# Minibinder variants against a nuclear transport factor 2 family protein

The target was a nuclear transport factor 2 family protein from Actinomycetes.

Target sequence: MWRGWWTTRRATPRRPRRSAHPARRSPCRQINRRVRHGALGRPAPGIDCRCRAVASVAVDDTAATRQTTQEYVDRLEGRDWQGLAGLLTDDVVYEMPQTRERIRGRDAFLRFTIDYPGDWHLRVRRVVADDRMAALWLDVRVGAEQLDACVWIEVSHSGLINRIVDYWPAPYDPPPGREHLTERW

Starting binder sequence: GKPLTKEEDEFLDRDEAMVERFFALAKKIDDGKATDEEVEEFRSLRRRIYREFAEFKRKRAKR

All structures and outcomes here were computed predictions, and none was confirmed by experiment.

## Tyr50Arg

Tyr50Arg, in the binder's second helix, gave a better predicted binder than the starting design. The tyrosine had only grazed target Arg75, whereas the arginine formed a salt bridge with target Glu71 in a shifted pose. Pairing opposite charges probably accounted for the gain, and this variant became the incumbent.

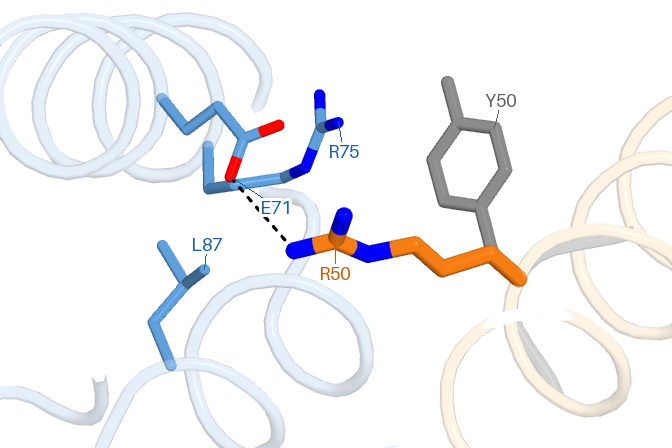
Tyr50Arg, with the old side chain in gray, the new one in orange, and target Glu71, Arg75 and Leu87 in blue. The close-ups each come from a single predicted structure, whose polar contacts are dashed; the text follows the consensus of the predictions, so the two can differ.

## Lys57Arg

Lys57Arg, further along the second helix, left predicted affinity about the same. Arginine kept the salt bridge with target Asp80 and no longer sat close to the like charge of target Arg75, but it gave up packing against target Trp6. A backbone hydrogen bond between binder Gly1 and target Thr8 also disappeared. The incumbent kept its lysine.

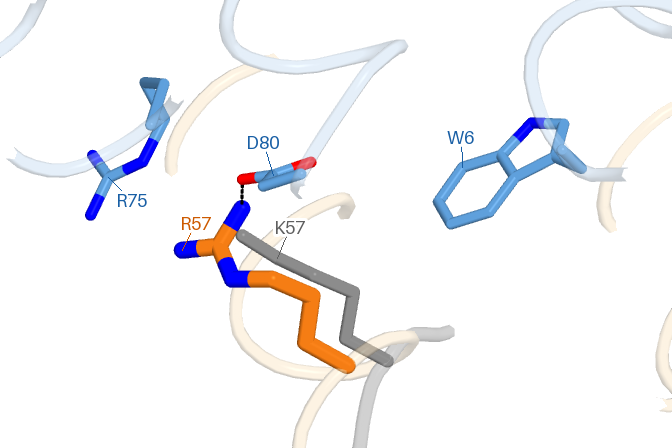
Lys57Arg beside target Trp6, Arg75 and Asp80.

## Lys57Leu

Lys57Leu was predicted to impair binding. The pose shifted, leucine only brushed target Asp80, and binder Gly1 lost its bond to target Thr8. An uncharged side chain cannot form the salt bridge that lysine and arginine shared, which was the likely cost.

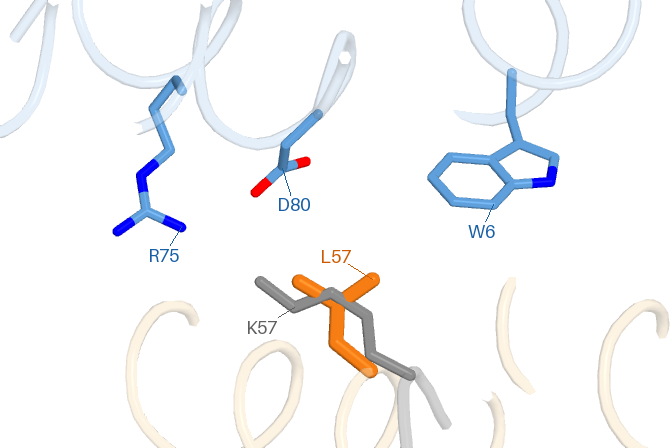
Lys57Leu beside target Trp6, Arg75 and Asp80.

## Glu16Ala

Predicted affinity was higher with Glu16Ala, in the binder's first helix. Neither side chain made a lasting contact with the target, and binder Gly1 lost its bond to target Thr8, so the contacts did not explain the gain. The change joined Tyr50Arg in the incumbent.

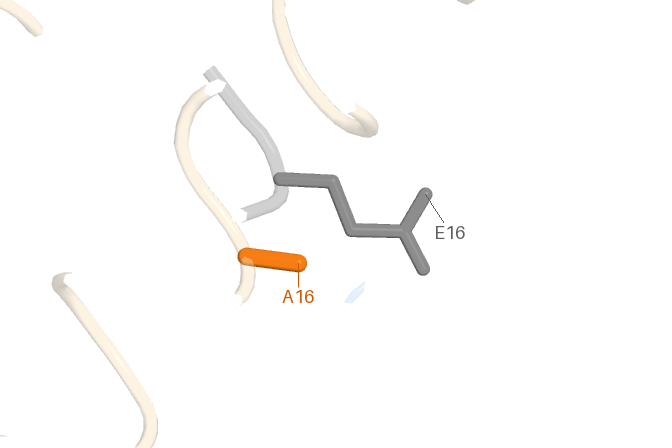
Glu16Ala, with no target residue near enough to draw.

## Phe56Gln

Phe56Gln, in the second helix, produced a far poorer predicted binder. The phenyl ring had rested against target Trp6, while glutamine found no stable partner. The pose shifted, adding contacts elsewhere but separating binder Leu4 from target Thr7 and binder Asp9 from target Arg3. The aromatic packing may have helped hold the binder in register.

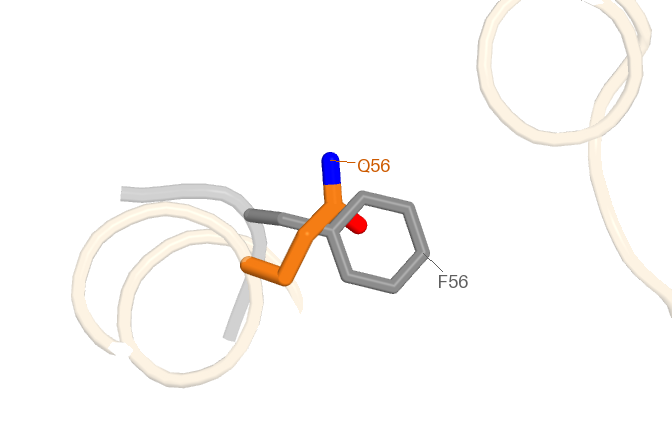
Phe56Gln, with the old binder laid onto the new pose and no target residue near enough to draw.

## Arg46Met

Arg46Met, also in the second helix, lowered predicted affinity. Arginine had made glancing contact with target Ser158, and methionine made none consistently. In the shifted pose, binder Phe22 gained target Leu160, but binder Phe23 left target Gly86 and binder Phe53 left target Trp2. The cost may therefore have been indirect.

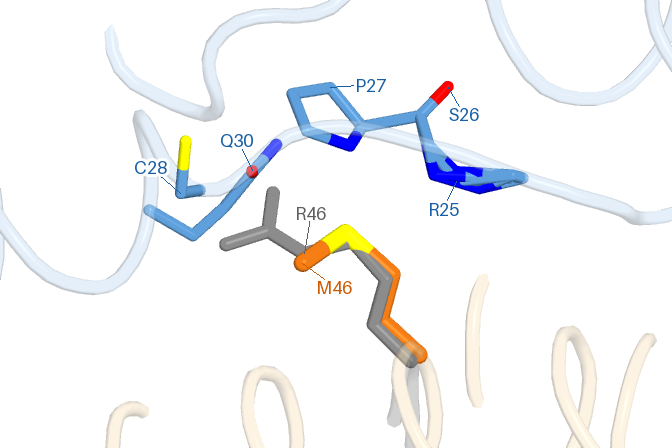
Arg46Met near target Arg25, Ser26, Pro27, Cys28 and Gln30, with the old binder laid onto the new pose.

## Phe23Tyr

Phe23Tyr, in the first helix, was predicted to impair binding. Phenylalanine had nestled among target Trp2, Gly86, Arg106 and Leu160. Tyrosine added a hydrogen bond to the backbone of target Ala85 but lost Gly86 and Leu160, the latter now met by binder Phe22. The extra hydroxyl seemed to fit this site poorly despite finding a partner.

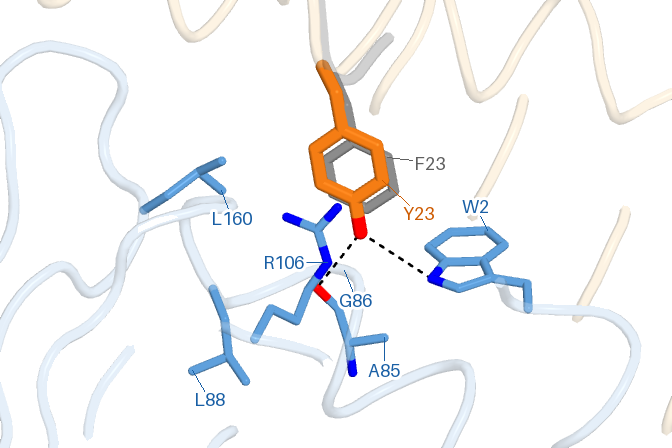
Phe23Tyr among target Trp2, Ala85, Gly86, Arg106 and Leu160.

## Leu4Pro

Leu4Pro, in the binder's N-terminal loop, made a poorer predicted binder. Leucine had lain against target Thr7, whereas proline held no contact and the binder adopted a different pose. Either the lost packing or proline's constraint on the backbone could have been responsible.

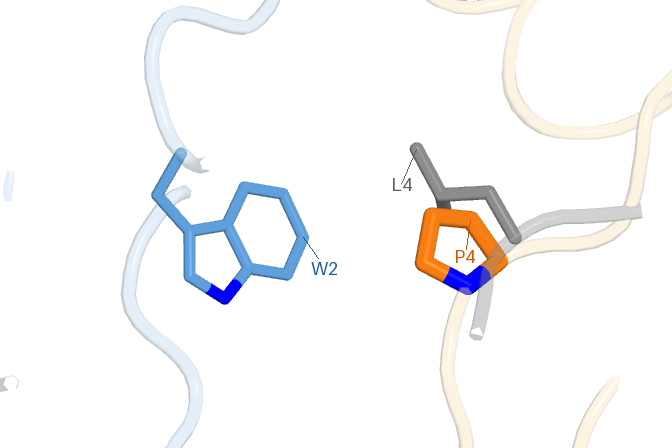
Leu4Pro near target Trp2, with the old binder laid onto the new pose.

## Phe23Glu

Predicted affinity was far lower with Phe23Glu. The variant could not be placed reliably on the target, so its contacts were unknown. A carboxylate was presumably ill suited to replace a nonpolar ring lying against target Trp2 and Leu160, even with target Arg106 nearby.

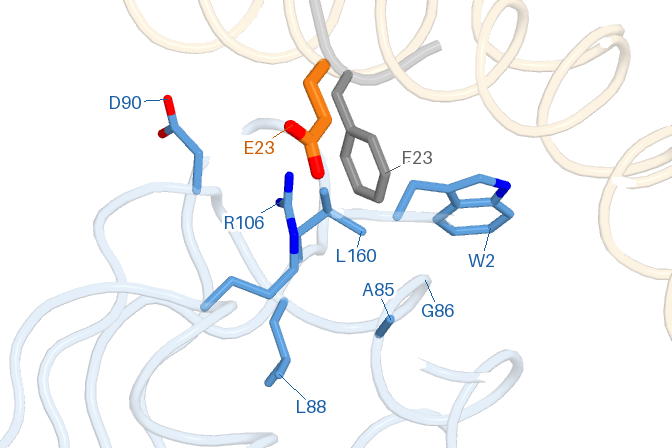
Phe23Glu laid onto the earlier pose, among target Trp2, Gly86, Asp90, Arg106 and Leu160.

## Phe56Tyr

The Phe56Tyr variant was a poorer predicted binder. Although still aromatic, tyrosine did not maintain the packing against target Trp6. The pose moved and binder Leu4 again left target Thr7. Together with the glutamine result, this suggested that added polarity was unwelcome at position 56.

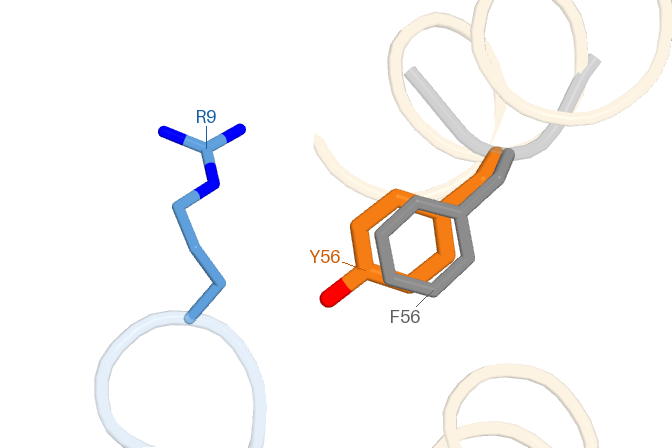
Phe56Tyr near target Arg9, with the old binder laid onto the new pose.

## Lys57Leu, second background

Lys57Leu, now made alongside Ala16, was predicted to impair binding severely. Leucine preserved packing against target Trp6 and Asp80, but lost the salt bridge to Asp80 and a hydrogen bond to target Gln82. Binder Phe53 also parted from Trp6. Packing alone apparently could not replace lysine's polar interactions.

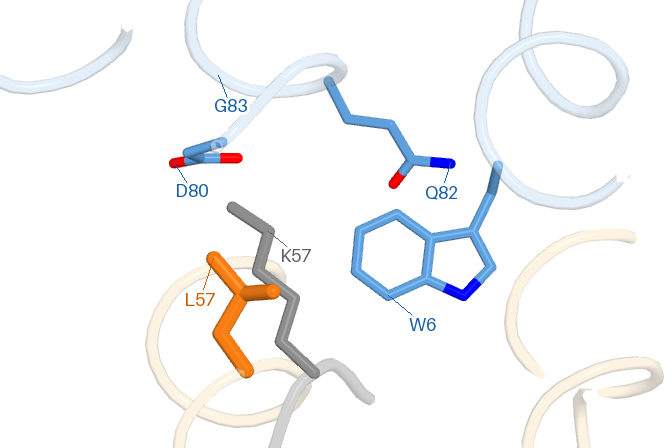
Lys57Leu beside target Trp6, Asp80, Gln82 and Gly83.

## Phe53Gln

Phe53Gln, in the second helix, was predicted to improve binding. The ring had touched target Trp2, Trp6 and Gln82, while glutamine stayed against Trp6 and hydrogen-bonded to Gln82. Binder Asp15 gained hydrogen bonds to both tryptophans and binder Phe11 settled against Trp6, although binder Leu4, Asp9 and Phe23 gave up some contact.

A smaller, polar side chain may have both suited target Gln82 and let the tryptophans engage the binder's first helix. The change entered the incumbent alongside Ala16 and Arg50.

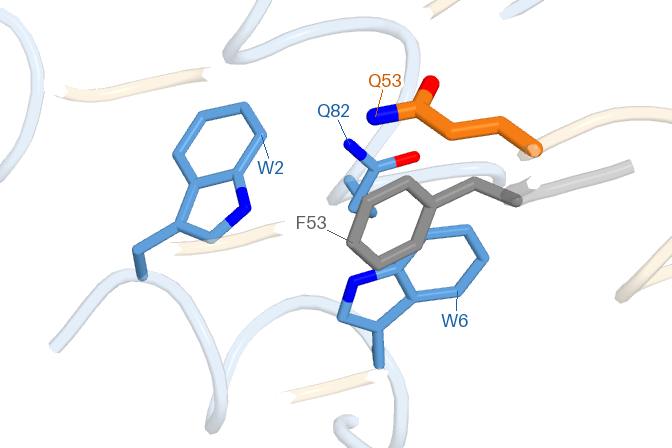
Phe53Gln beside target Trp2, Trp6 and Gln82.

## Gln53Val

Gln53Val lowered predicted affinity. Valine lay against target Trp2 and Trp6, but its side chain could not hydrogen-bond to target Gln82. Binder Asp15 lost its bond to Trp2 and binder Phe11 left Trp6, while binder Leu12 picked up Trp2. Glutamine had now outranked two hydrophobic residues, which pointed to its amide more than its size.

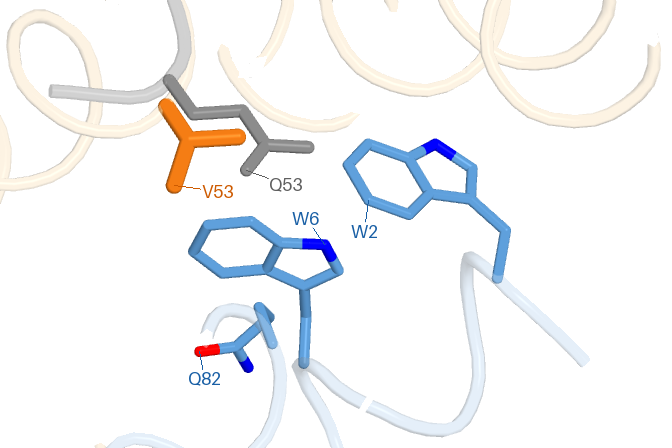
Gln53Val beside target Trp2, Trp6 and Gln82.

## Phe23Tyr, second background

With Gln53 in place, Phe23Tyr gave a far poorer predicted binder. Tyrosine retained the packing against target Trp2, Arg106 and Leu160 and again bonded to the backbone of target Ala85. These contacts did not account for so large a drop.

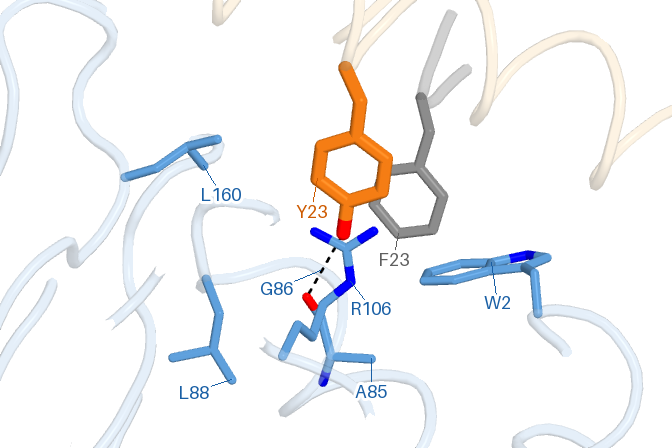
Phe23Tyr among target Trp2, Ala85, Arg106 and Leu160.

## Arg50Lys

Predicted affinity was essentially unchanged by Arg50Lys. Lysine reproduced the salt bridge with target Glu71, suggesting that the positive charge mattered more than the group carrying it. Arginine remained in the incumbent.

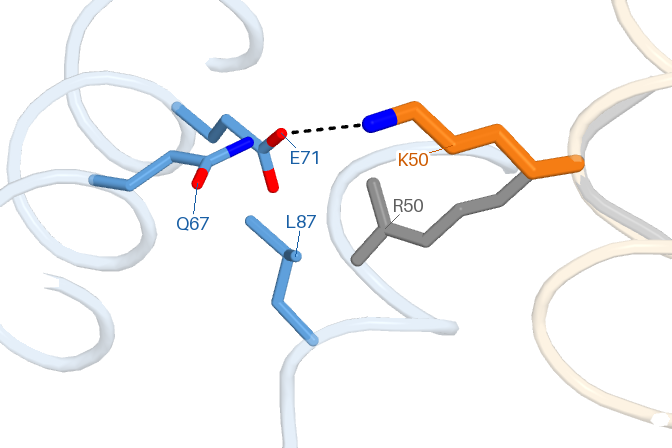
Arg50Lys beside target Gln67, Glu71 and Leu87.

## Lys57Leu, third background

On the incumbent carrying Gln53, Lys57Leu once more lowered predicted affinity. Leucine stayed against target Trp6 but forfeited the salt bridge with target Asp80. Binder Asp9 regained a backbone hydrogen bond with target Arg3, which apparently did not make up for the missing charge.

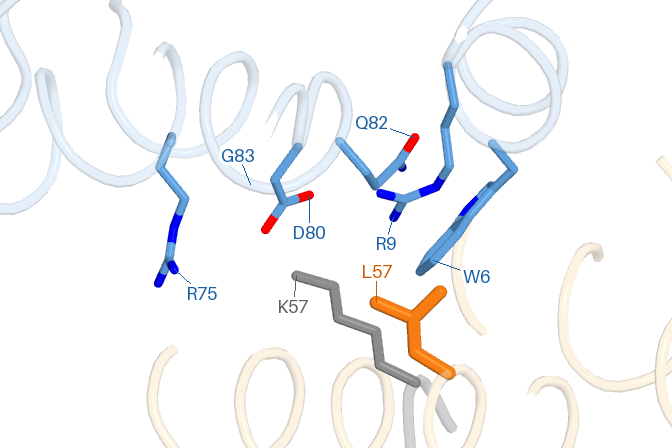
Lys57Leu beside target Trp6, Arg75, Asp80 and Gln82.

## Asp13Glu

Asp13Glu, in the first helix, gave a comparable predicted binder and was not adopted. Aspartate had formed a salt bridge with target Arg3, which the longer glutamate merely skimmed. That particular bridge seemed to contribute little, at least while the negative charge remained.

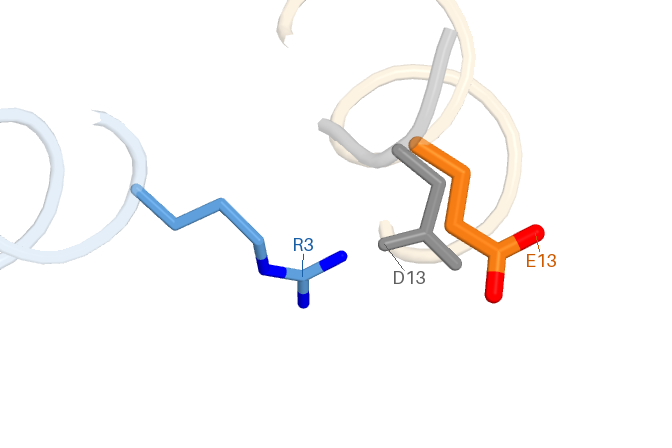
Asp13Glu beside target Arg3.

## Phe23Trp

Phe23Trp was predicted to impair binding. Tryptophan kept target Trp2 and Arg106 but exchanged target Leu160 for Ala85. Taken with tyrosine and glutamate, the bulkier ring suggested a site matched to both the size and the nonpolar character of phenylalanine.

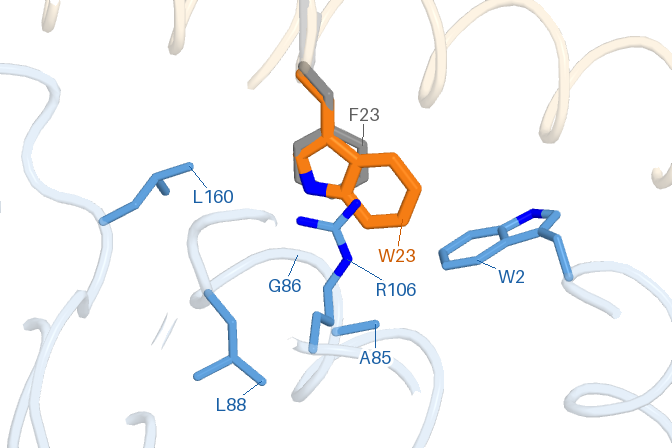
Phe23Trp among target Trp2, Ala85, Arg106 and Leu160.

## The resulting design

The best design overall combined Glu16Ala, Tyr50Arg and Phe53Gln. It was a far better predicted binder than the start, and its interface was modelled with confidence.

Final binder sequence: GKPLTKEEDEFLDRDAAMVERFFALAKKIDDGKATDEEVEEFRSLRRRIRREQAEFKRKRAKR

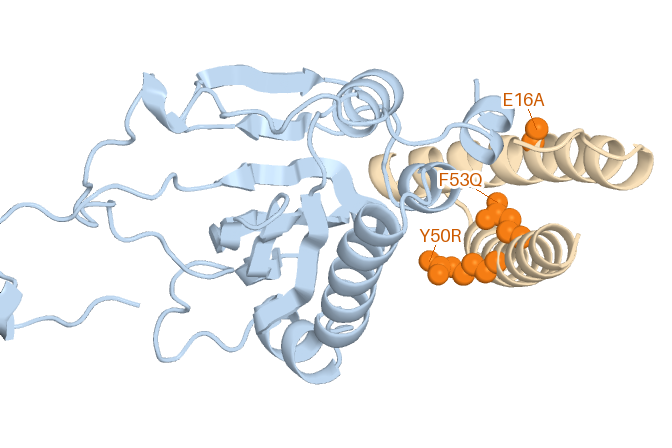
The whole final complex, with the target in pale blue, the binder in pale orange, and the side chains changed by Glu16Ala, Tyr50Arg and Phe53Gln as orange spheres.

## What the target wanted from a binder

The predictions favored phenylalanine at binder position 23, against target Trp2, Arg106 and Leu160, and at position 56, against target Trp6. They favored a positive charge, from either lysine or arginine, at position 50 facing target Glu71 and at position 57 facing target Asp80. Glutamine suited position 53, where it bonded to target Gln82. Alanine at 16 and arginine at 46 were also preferred, for reasons their contacts left unclear.

Other parts of the modelled interface were never varied, so their importance remained untested. Binder Phe11, Leu12, Asp15 and Val19 lined target Trp2 and Trp6, binder Asp9 paired with target Arg3, and binder Phe22 met target Leu160. Binder Ile29, Asp30 and Phe42 held the target stretch from Ser156 to Ser158.

The predictions argued against a larger or more polar side chain at binder position 23, added polarity at 56, loss of the charge at 57, a hydrophobic residue at 53, and proline at 4. An extra hydrogen bond was no guarantee of higher predicted affinity: it accompanied a gain at position 53 but a loss at position 23.